# Reading a nanobody's interface with a bacterial CYTH domain protein

The target is a bacterial CYTH domain-containing protein: MPNTFDAVPEGAHERSTAFLAVDAPQERLEQVMDEAGLHRGSLREQDGYTIPFREGGVLRIRVVEGDDQGRTGLEFTADGPTVERLEHIKQVAGEEVGASLGRSESLTWQPVD

The starting binder is a 124-residue nanobody: QVQLQESGGGLVQAGGSLRLSCAASGRIDDDYAVGWFRQAPGKEREFVAAVVVSDDATYYADSVKGRFTISRDNAKNTVFLQMNSLKPEDTAVYYCAGLELFDGRNSGNGYDYWGKGTQVTVSS

This is the structural model for those sequences.
Amino acid sequence: MPNTFDAVPEGAHERSTAFLAVDAPQERLEQVMDEAGLHRGSLREQDGYTIPFREGGVLRIRVVEGDDQGRTGLEFTADGPTVERLEHIKQVAGEEVGASLGRSESLTWQPVD
Amino acid sequence: QVQLQESGGGLVQAGGSLRLSCAASGRIDDDYAVGWFRQAPGKEREFVAAVVVSDDATYYADSVKGRFTISRDNAKNTVFLQMNSLKPEDTAVYYCAGLELFDGRNSGNGYDYWGKGTQVTVSS
């Protein structure tokens, strides 16, 4: 029997990321959190927020300022225990966060994994 | 109302370990996460680790991943934080908190629970 590779990552989940280029991303993120009312239930970190959802999954928003080759903006990571939960989190991000940034439903998601 | 009581703080040398406990006086709703935040002098309170009551999902701040582990003992309404490989920058008051989870809307009457805090000091 081949010892197939059993290195399936623990906690394997459905995950997608999106990046939104904006100037002054720290200030912009706080505006988004205030306008969308996302502070309640959020977990503040040094460079962003982690927002666990009641029905499962998480949205992470990270400030990016001059990464390896010059990206400046907000990185969104949505992680769901199922495809259905992932799509819900992406929808909320697009409706609440994207609309606050004036780019309603414009987030472009890339699957991860 | 549910009350949270931290214990286990103290003075430890860099590289050492501590285990914090947070005892809740009653049941915390499935709509909550319980976790740990910390505040060093002159800095804002920051998230450390949390566990979701309904499904035991865990979340860690990037600064503590791989060093800290959160766990629960449901029979005793207790949440633990195992802190290994401690560094001087981990020095802070550590607060236990229960926070209502986001439900896809921003209209909740969420009630947050906060402990009084326990000091952790890591000497170099």

Numbering runs sequentially along each chain, without an antibody scheme. The site lies mainly on the target's strands and loops, where hydrophobic Leu38, Leu43, Ile51, Pro52 and Phe53 sit among charged residues such as Arg40, Arg54 and Glu55.

From the binder's CDR3, Phe102 rests against target Leu38, Ile51, Phe53 and Val92. Binder Asp31, Leu101 and Asp103 gather around target Arg54, while Tyr59 in CDR2 covers target Pro52 and Val58. The framework takes part too, its Phe47 pairing backbones with target Arg44.

All structures and binding changes here come from computer prediction, and none from experiment. Each variant is built on the best design so far, called the template.

## G104D/N106K/N109E

How would you describe the impact of G104D/N106K/N109E on binding? Positive, the prediction says, and this becomes the template. In CDR3, Gly104 only grazes target Phe53, whereas Asp104 hydrogen-bonds to His88 and packs against Val92 on a target helix. Lys106 leaves target Ala36 for the like-charged Arg54, and Glu109 finds no lasting partner.

Nearby, binder Phe102 gives up target Val92 but gains a backbone hydrogen bond with Pro52, and binder Asp103 and Arg105 form salt bridges with target Arg54 and Glu55, respectively. The loop seems better anchored, though no single substitution can take the credit.

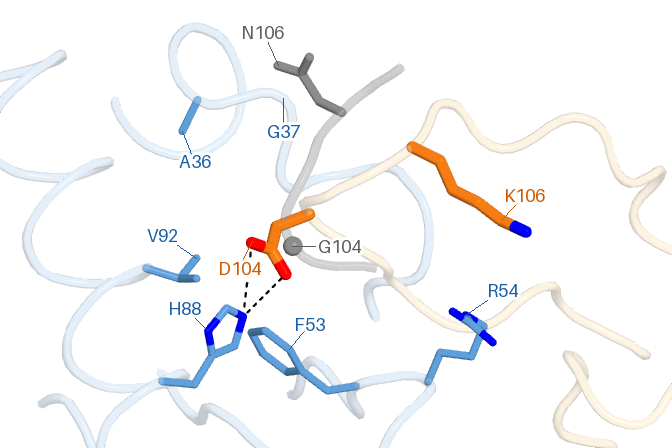
G104D and N106K, with old side chains in gray, new ones in orange, and target residues including Arg54, His88 and Val92 in blue. Each close-up shows one of several predicted models, with close polar atoms joined by dashes; the discussion ignores those that don't recur across predictions.

## A33V/T58I

Does the A33V/T58I variant lose affinity for the target? No, it is predicted to gain, and both substitutions are kept. Neither original residue has a stable contact, while Val33 in CDR1 brushes target Gly41 and Leu43, and Ile58 in CDR2 just reaches target Thr4. The benefit may be indirect: binder Leu99 and the backbone of Glu100 now engage target Gly41, and binder Phe47 packs against target Arg44.

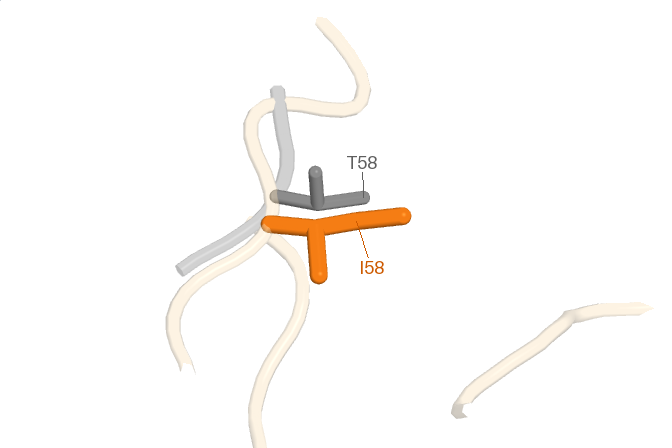
T58I, with no target residue near enough to draw.

## V33L/A57S/F102M

Can you tell me how binding shifts, if at all, with V33L/A57S/F102M? It shifts sharply downward in the prediction. Leu33 settles against target Leu43, and Ser57 in CDR2 stays uninvolved. Met102 keeps target Ile51 and Phe53 but loses Leu38, Arg40, Val92 and the backbone bond to Pro52. The salt bridge from binder Glu100 to target Arg40 also goes. Suspicion falls on the missing ring, although three things change at once.

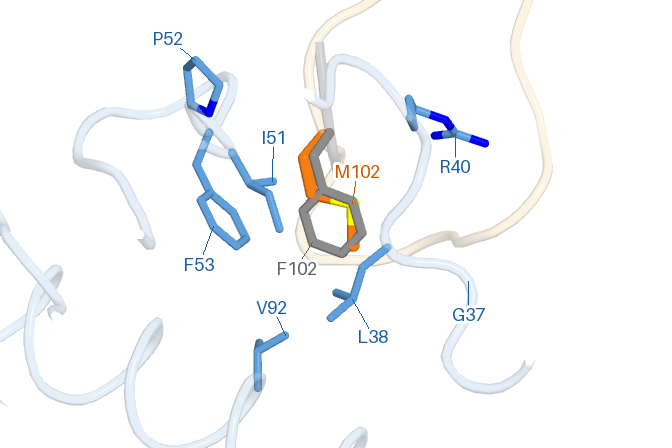
F102M beside target Leu38, Ile51, Phe53 and Val92.

## F102M/G108P

Suppose the template acquires F102M/G108P: which way would binding move? Far downward, by the computation. The template's Phe102 lies in the hydrophobic patch, and its Gly108 backbone hydrogen-bonds to target Arg40. A flexible methionine and a rigid proline could disturb both, but the variant yields no reliable complex to inspect.

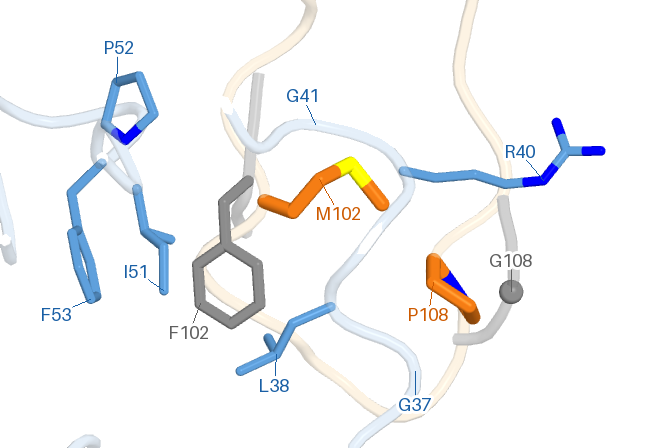
F102M and G108P with target Leu38, Arg40, Ile51 and Phe53.

## L99P/L101F/D103G

What impact would you expect from L99P/L101F/D103G? A strongly negative one is predicted. In the template, Leu99 meets target Gly41, Leu101 lies against target Pro52 and Arg54, and Asp103 pairs with that arginine's charge. Glycine cannot supply the salt bridge, and proline may distort CDR3, but the variant's placement is too uncertain to confirm either explanation.

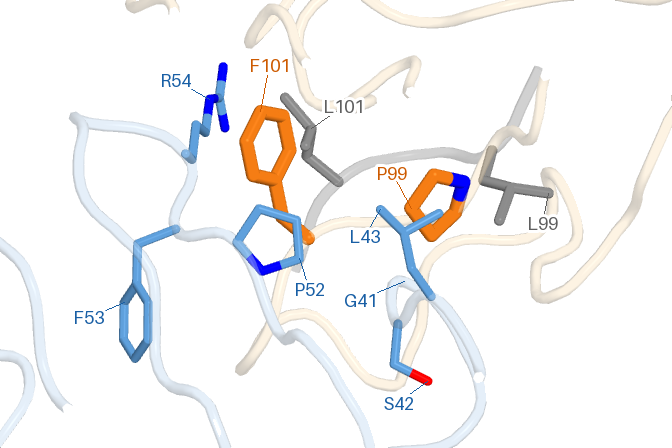
L101F and L99P with target Gly41, Leu43, Pro52 and Arg54.

## Y59F/E109K

Does Y59F/E109K cost the binder affinity? No, predicted affinity is about the same, and the template stays. Phe59 keeps the tyrosine's contacts with target Thr50, Pro52 and Val58 and adds Ala7 and Leu43, suggesting that the hydroxyl is dispensable. Lys109 loses the glutamate's faint contact with target Arg40. Around that arginine, binder Glu100's salt bridge gives way to packing and to backbone hydrogen bonds from its neighbors, perhaps an even trade.

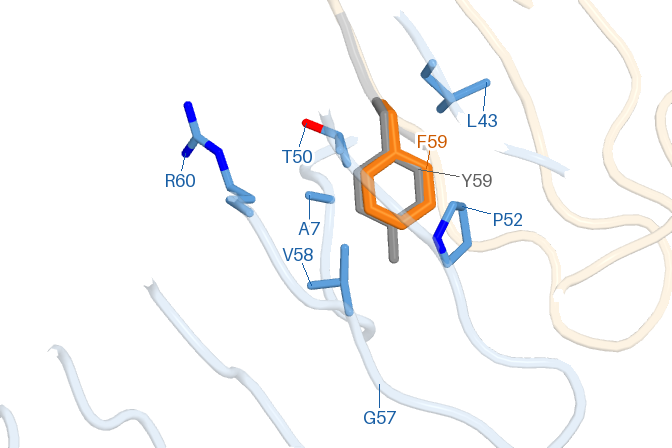
Y59F among target Ala7, Leu43, Thr50, Pro52 and Val58.

## I58P/D103E

How does binding shift, if at all, with I58P/D103E? The modelled shift is steeply downward, with no dependable arrangement of the two proteins. Binder Ile58 only skims target Thr4, but proline there could strain the CDR2 backbone. Glu103 preserves the aspartate's charge, yet its extra length may misalign the salt bridge to target Arg54. Either could be responsible.

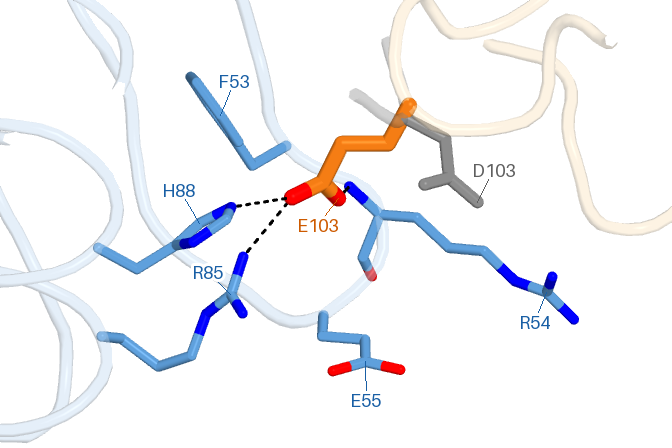
D103E with target Phe53, Arg54, Glu55, Arg85 and His88.

## D103W/G110L

If the template takes on D103W/G110L, where does binding go? A long way down, according to the prediction. Tryptophan replaces the charged partner of target Arg54 with a bulky neutral ring, and leucine adds bulk where binder Gly110 lightly touches target Arg40. Lost charge pairing and crowding are both plausible, though there is no trustworthy structure to check.

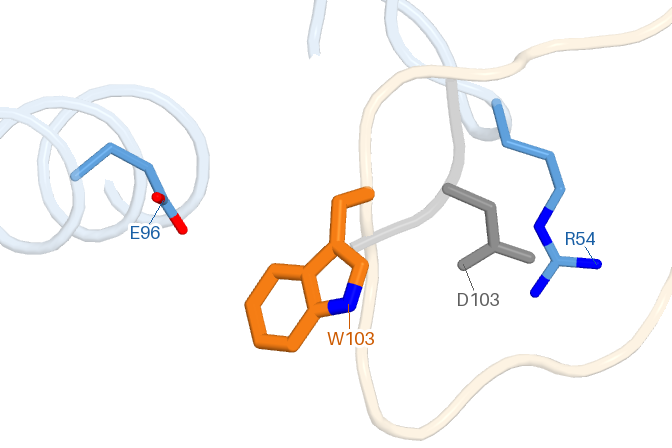
D103W with target Arg54 and Glu96.

## V33I/L99F

How would you judge the effect of V33I/L99F? Negative, as computed. Ile33 makes only glancing contact with target Leu43 and Pro52, while Phe99 keeps target Gly41 and adds Leu43. However, binder Glu100 loses its backbone bond to target Gly41, and binder Phe102 slips off target Arg40 and Val92. The added bulk may displace the rest of CDR3.

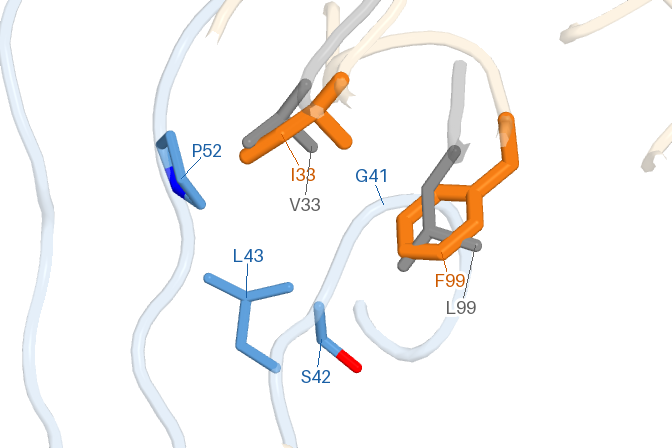
L99F and V33I near target Gly41, Leu43 and Pro52.

## L101T/K106S

Is affinity lost with L101T/K106S? Yes, and the predicted loss is large. Thr101 stays on target Arg54, adding a backbone hydrogen bond, but no longer covers Pro52. Ser106 removes a positive charge near target Arg40 and Arg54, exchanging packing on Arg40 for a backbone hydrogen bond. Binder Leu99 and Phe102 also shed contacts. The polar gains, including a salt bridge from binder Glu100 to target Arg54, apparently cannot repay the lost packing.

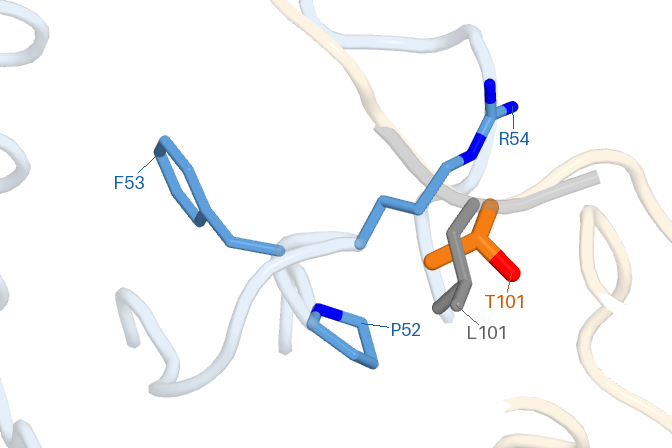
L101T beside target Pro52, Phe53 and Arg54.

## V33L/Y111K

Could you say how binding shifts, if at all, with V33L/Y111K? It is predicted to shift upward, making this the new template. Where Val33 merely brushes target Leu43, the longer Leu33 packs against it, a natural hydrophobic match. Position 111 in CDR3 has no persistent contact before or after. Binder Leu99 and Glu100 lose their hold on target Gly41, so the contacts explain the gain only in part.

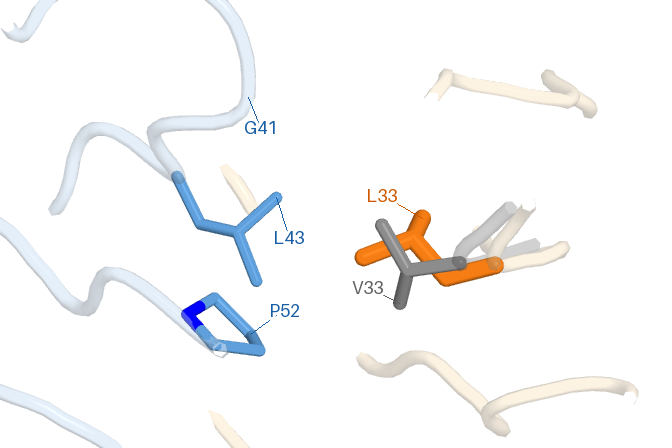
V33L near target Gly41, Leu43 and Pro52.

## A57S/F102M

Imagine this template acquiring A57S/F102M: which direction does binding take? The computed direction is sharply downward. Ser57 adds just a faint touch on target Ala7. Met102 retains the ring's partners, target Leu38, Ile51 and Phe53, but loses the backbone bond to Pro52. Binder Asp104 leaves target Val92 and pairs with Arg85, close to the like-charged Glu55. The ring may therefore help position the surrounding loop.

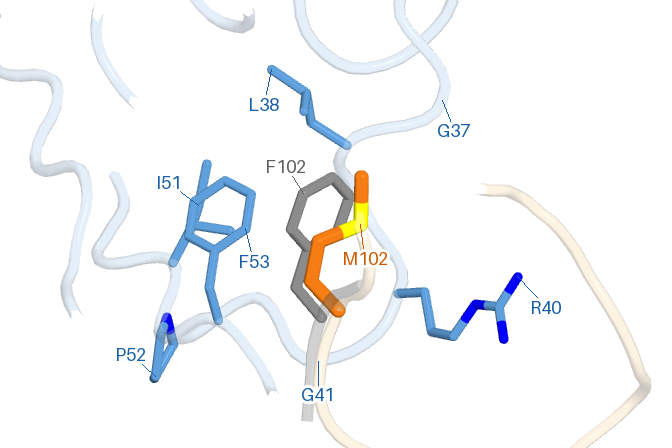
F102M with target Leu38, Ile51, Pro52 and Phe53.

## F102M/G108P with Leu33 and Lys111

What is the impact of F102M/G108P on the present template? Negative, in the prediction, and the binder shifts on the target. Pro108 grazes target Arg40, with which this template's glycine has no regular contact, and Met102 reaches it too. Yet the backbone bond to target Pro52 is lost, as is binder Asp104's packing on target Val92. The new contacts seem a poor replacement.

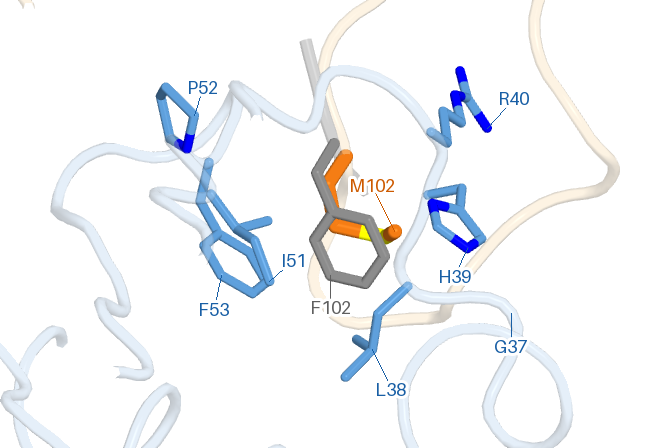
F102M amid target Leu38, Arg40, Ile51 and Phe53.

## L99K/F102M/G108P

Does the L99K/F102M/G108P variant give up affinity? Yes, modelled affinity falls. Position 99 moves from skimming target Leu43 to resting on Gly41, and the Pro108 backbone accepts a hydrogen bond from target Arg40. But Met102 again lacks the bond to target Pro52, and binder Asp104 trades target Val92 for Arg85, which points back to the methionine.

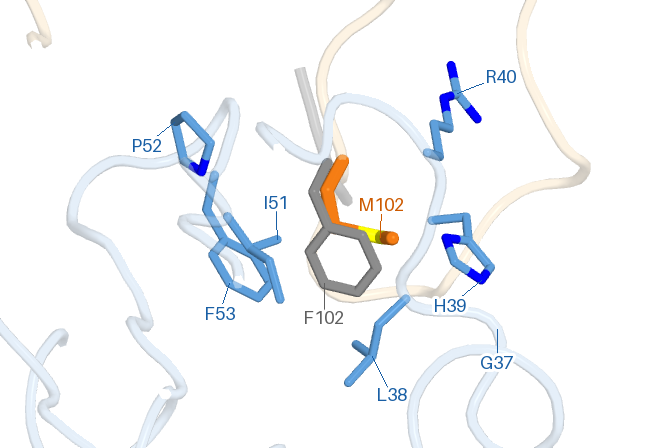
F102M near target Leu38, Arg40, Pro52 and Phe53.

## A57S/L99K

What shift in binding, if any, comes with A57S/L99K? Essentially none is predicted, so the template is unchanged. Ser57, like the alanine, has no regular partner. Lys99 lies against target Leu43, which the leucine only skims, probably using the hydrocarbon part of its side chain. Together these substitutions appear tolerated.

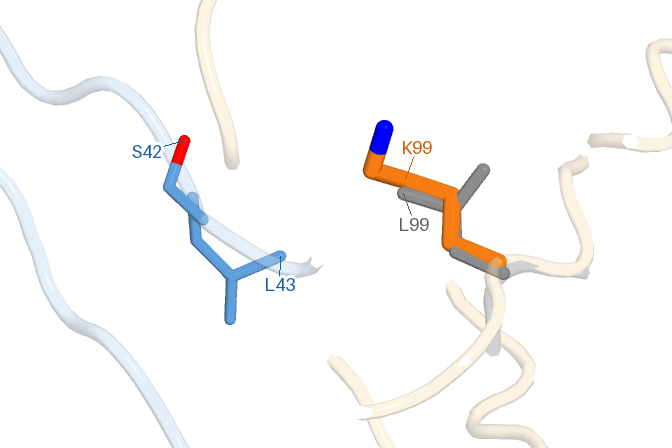
L99K beside target Ser42 and Leu43.

## L99K/F102M/G110S

Were the template to acquire L99K/F102M/G110S, which way would binding move? Downward is the prediction. The binder repositions, with Lys99 on target Gly41 and both Met102 and Ser110 newly against target Arg40. Backbone hydrogen bonds also form with those two target residues. This apparently fails to offset the loss of position 102's bond to target Pro52 and of binder Asp104's contact with target Val92.

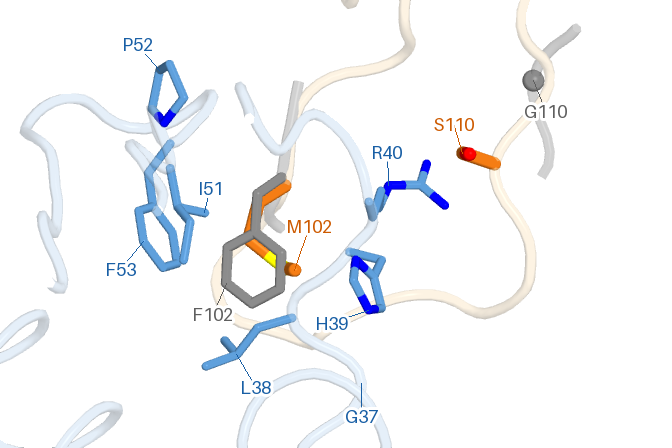
F102M and G110S with target Leu38, Arg40, Ile51 and Phe53.

## A57S/L99K/F102M

How would you describe the effect of A57S/L99K/F102M? Negative, by the computation. Since A57S/L99K alone is neutral, this comparison isolates F102M as the harmful step. Ser57 remains idle, Lys99 meets target Gly41, and Met102 still reaches the hydrophobic patch. Once more the backbone bond to target Pro52 disappears and binder Asp104 leaves target Val92, here approaching Glu55. Reaching the patch seems insufficient unless the loop also stays aligned.

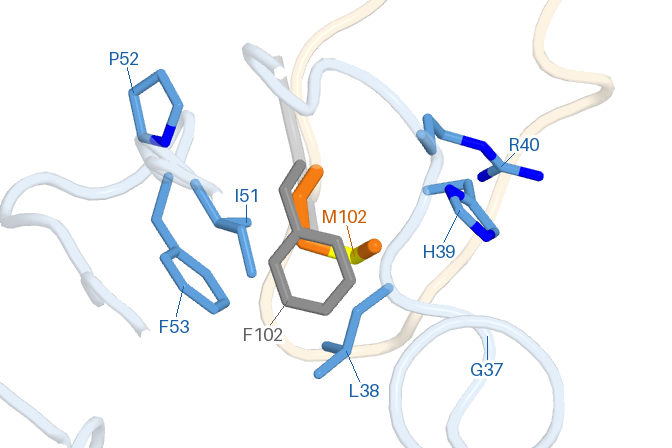
F102M alongside target Leu38, Ile51, Pro52 and Phe53.

## Y59G/F102W/S107T

Does Y59G/F102W/S107T lose affinity for the target? Yes, a loss is predicted. Trp102 preserves the phenylalanine's packing and both backbone bonds, although binder Asp104 comes off target Val92. Gly59 abandons target Pro52 and Val58, and Thr107 loses the serine's light touch on target Arg40. New CDR2 contacts with target Phe5 do not compensate. Removing the ring at 59 is a plausible cause, but the other substitutions cannot be cleared.

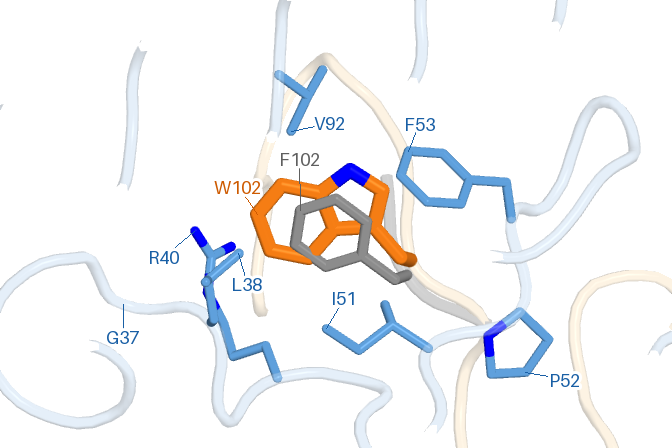
F102W among target Leu38, Ile51, Phe53 and Val92.

## The resulting design and the target's preferences

The best design carries A33L/T58I/G104D/N106K/N109E/Y111K and is predicted to bind far better than the start, through a confidently modelled interface.

Its sequence is: QVQLQESGGGLVQAGGSLRLSCAASGRIDDDYLVGWFRQAPGKEREFVAAVVVSDDAIYYADSVKGRFTISRDNAKNTVFLQMNSLKPEDTAVYYCAGLELFDDRKSGEGKDYWGKGTQVTVSS

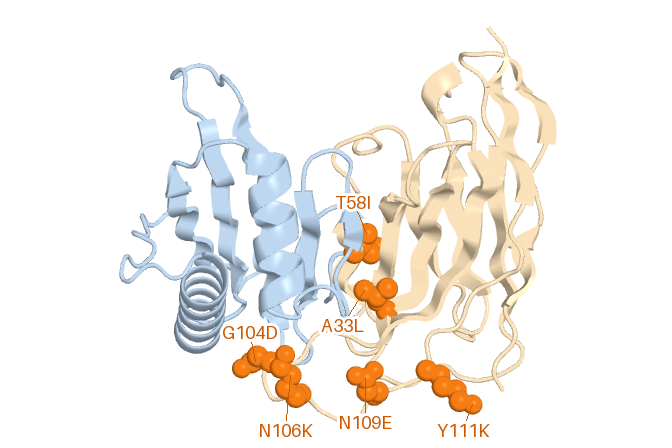
The whole final complex, with the target pale blue, the binder pale orange, and side chains that differ from the start as orange spheres.

The predictions favor a CDR3 centered on Phe102, its ring against target Leu38, Ile51 and Phe53 and its backbone bonded to target Pro52 and Arg54. Around it, on evidence from combined substitutions, they favor hydrophobic Leu101 over target Pro52, short acidic Asp103 at target Arg54, and Asp104 at target His88 and Val92. Binder Asp31, Asp62 and Arg105 add salt bridges to target Arg54, Arg62 and Glu55, respectively, though none of the three is varied.

Beyond that loop, the favored design surrounds target Leu43 with binder Leu33, Phe37 and Phe47, and keeps an aromatic ring, tyrosine or phenylalanine, at binder position 59.

The clearest thing to avoid is methionine at 102. Variants that introduce proline, replace Leu101 or Asp103, or strip the ring from 59 also fare poorly, though always alongside other changes. Overall, the predictions favor preserving the fit along target Pro52 to Arg54 over collecting extra contacts around target Arg40.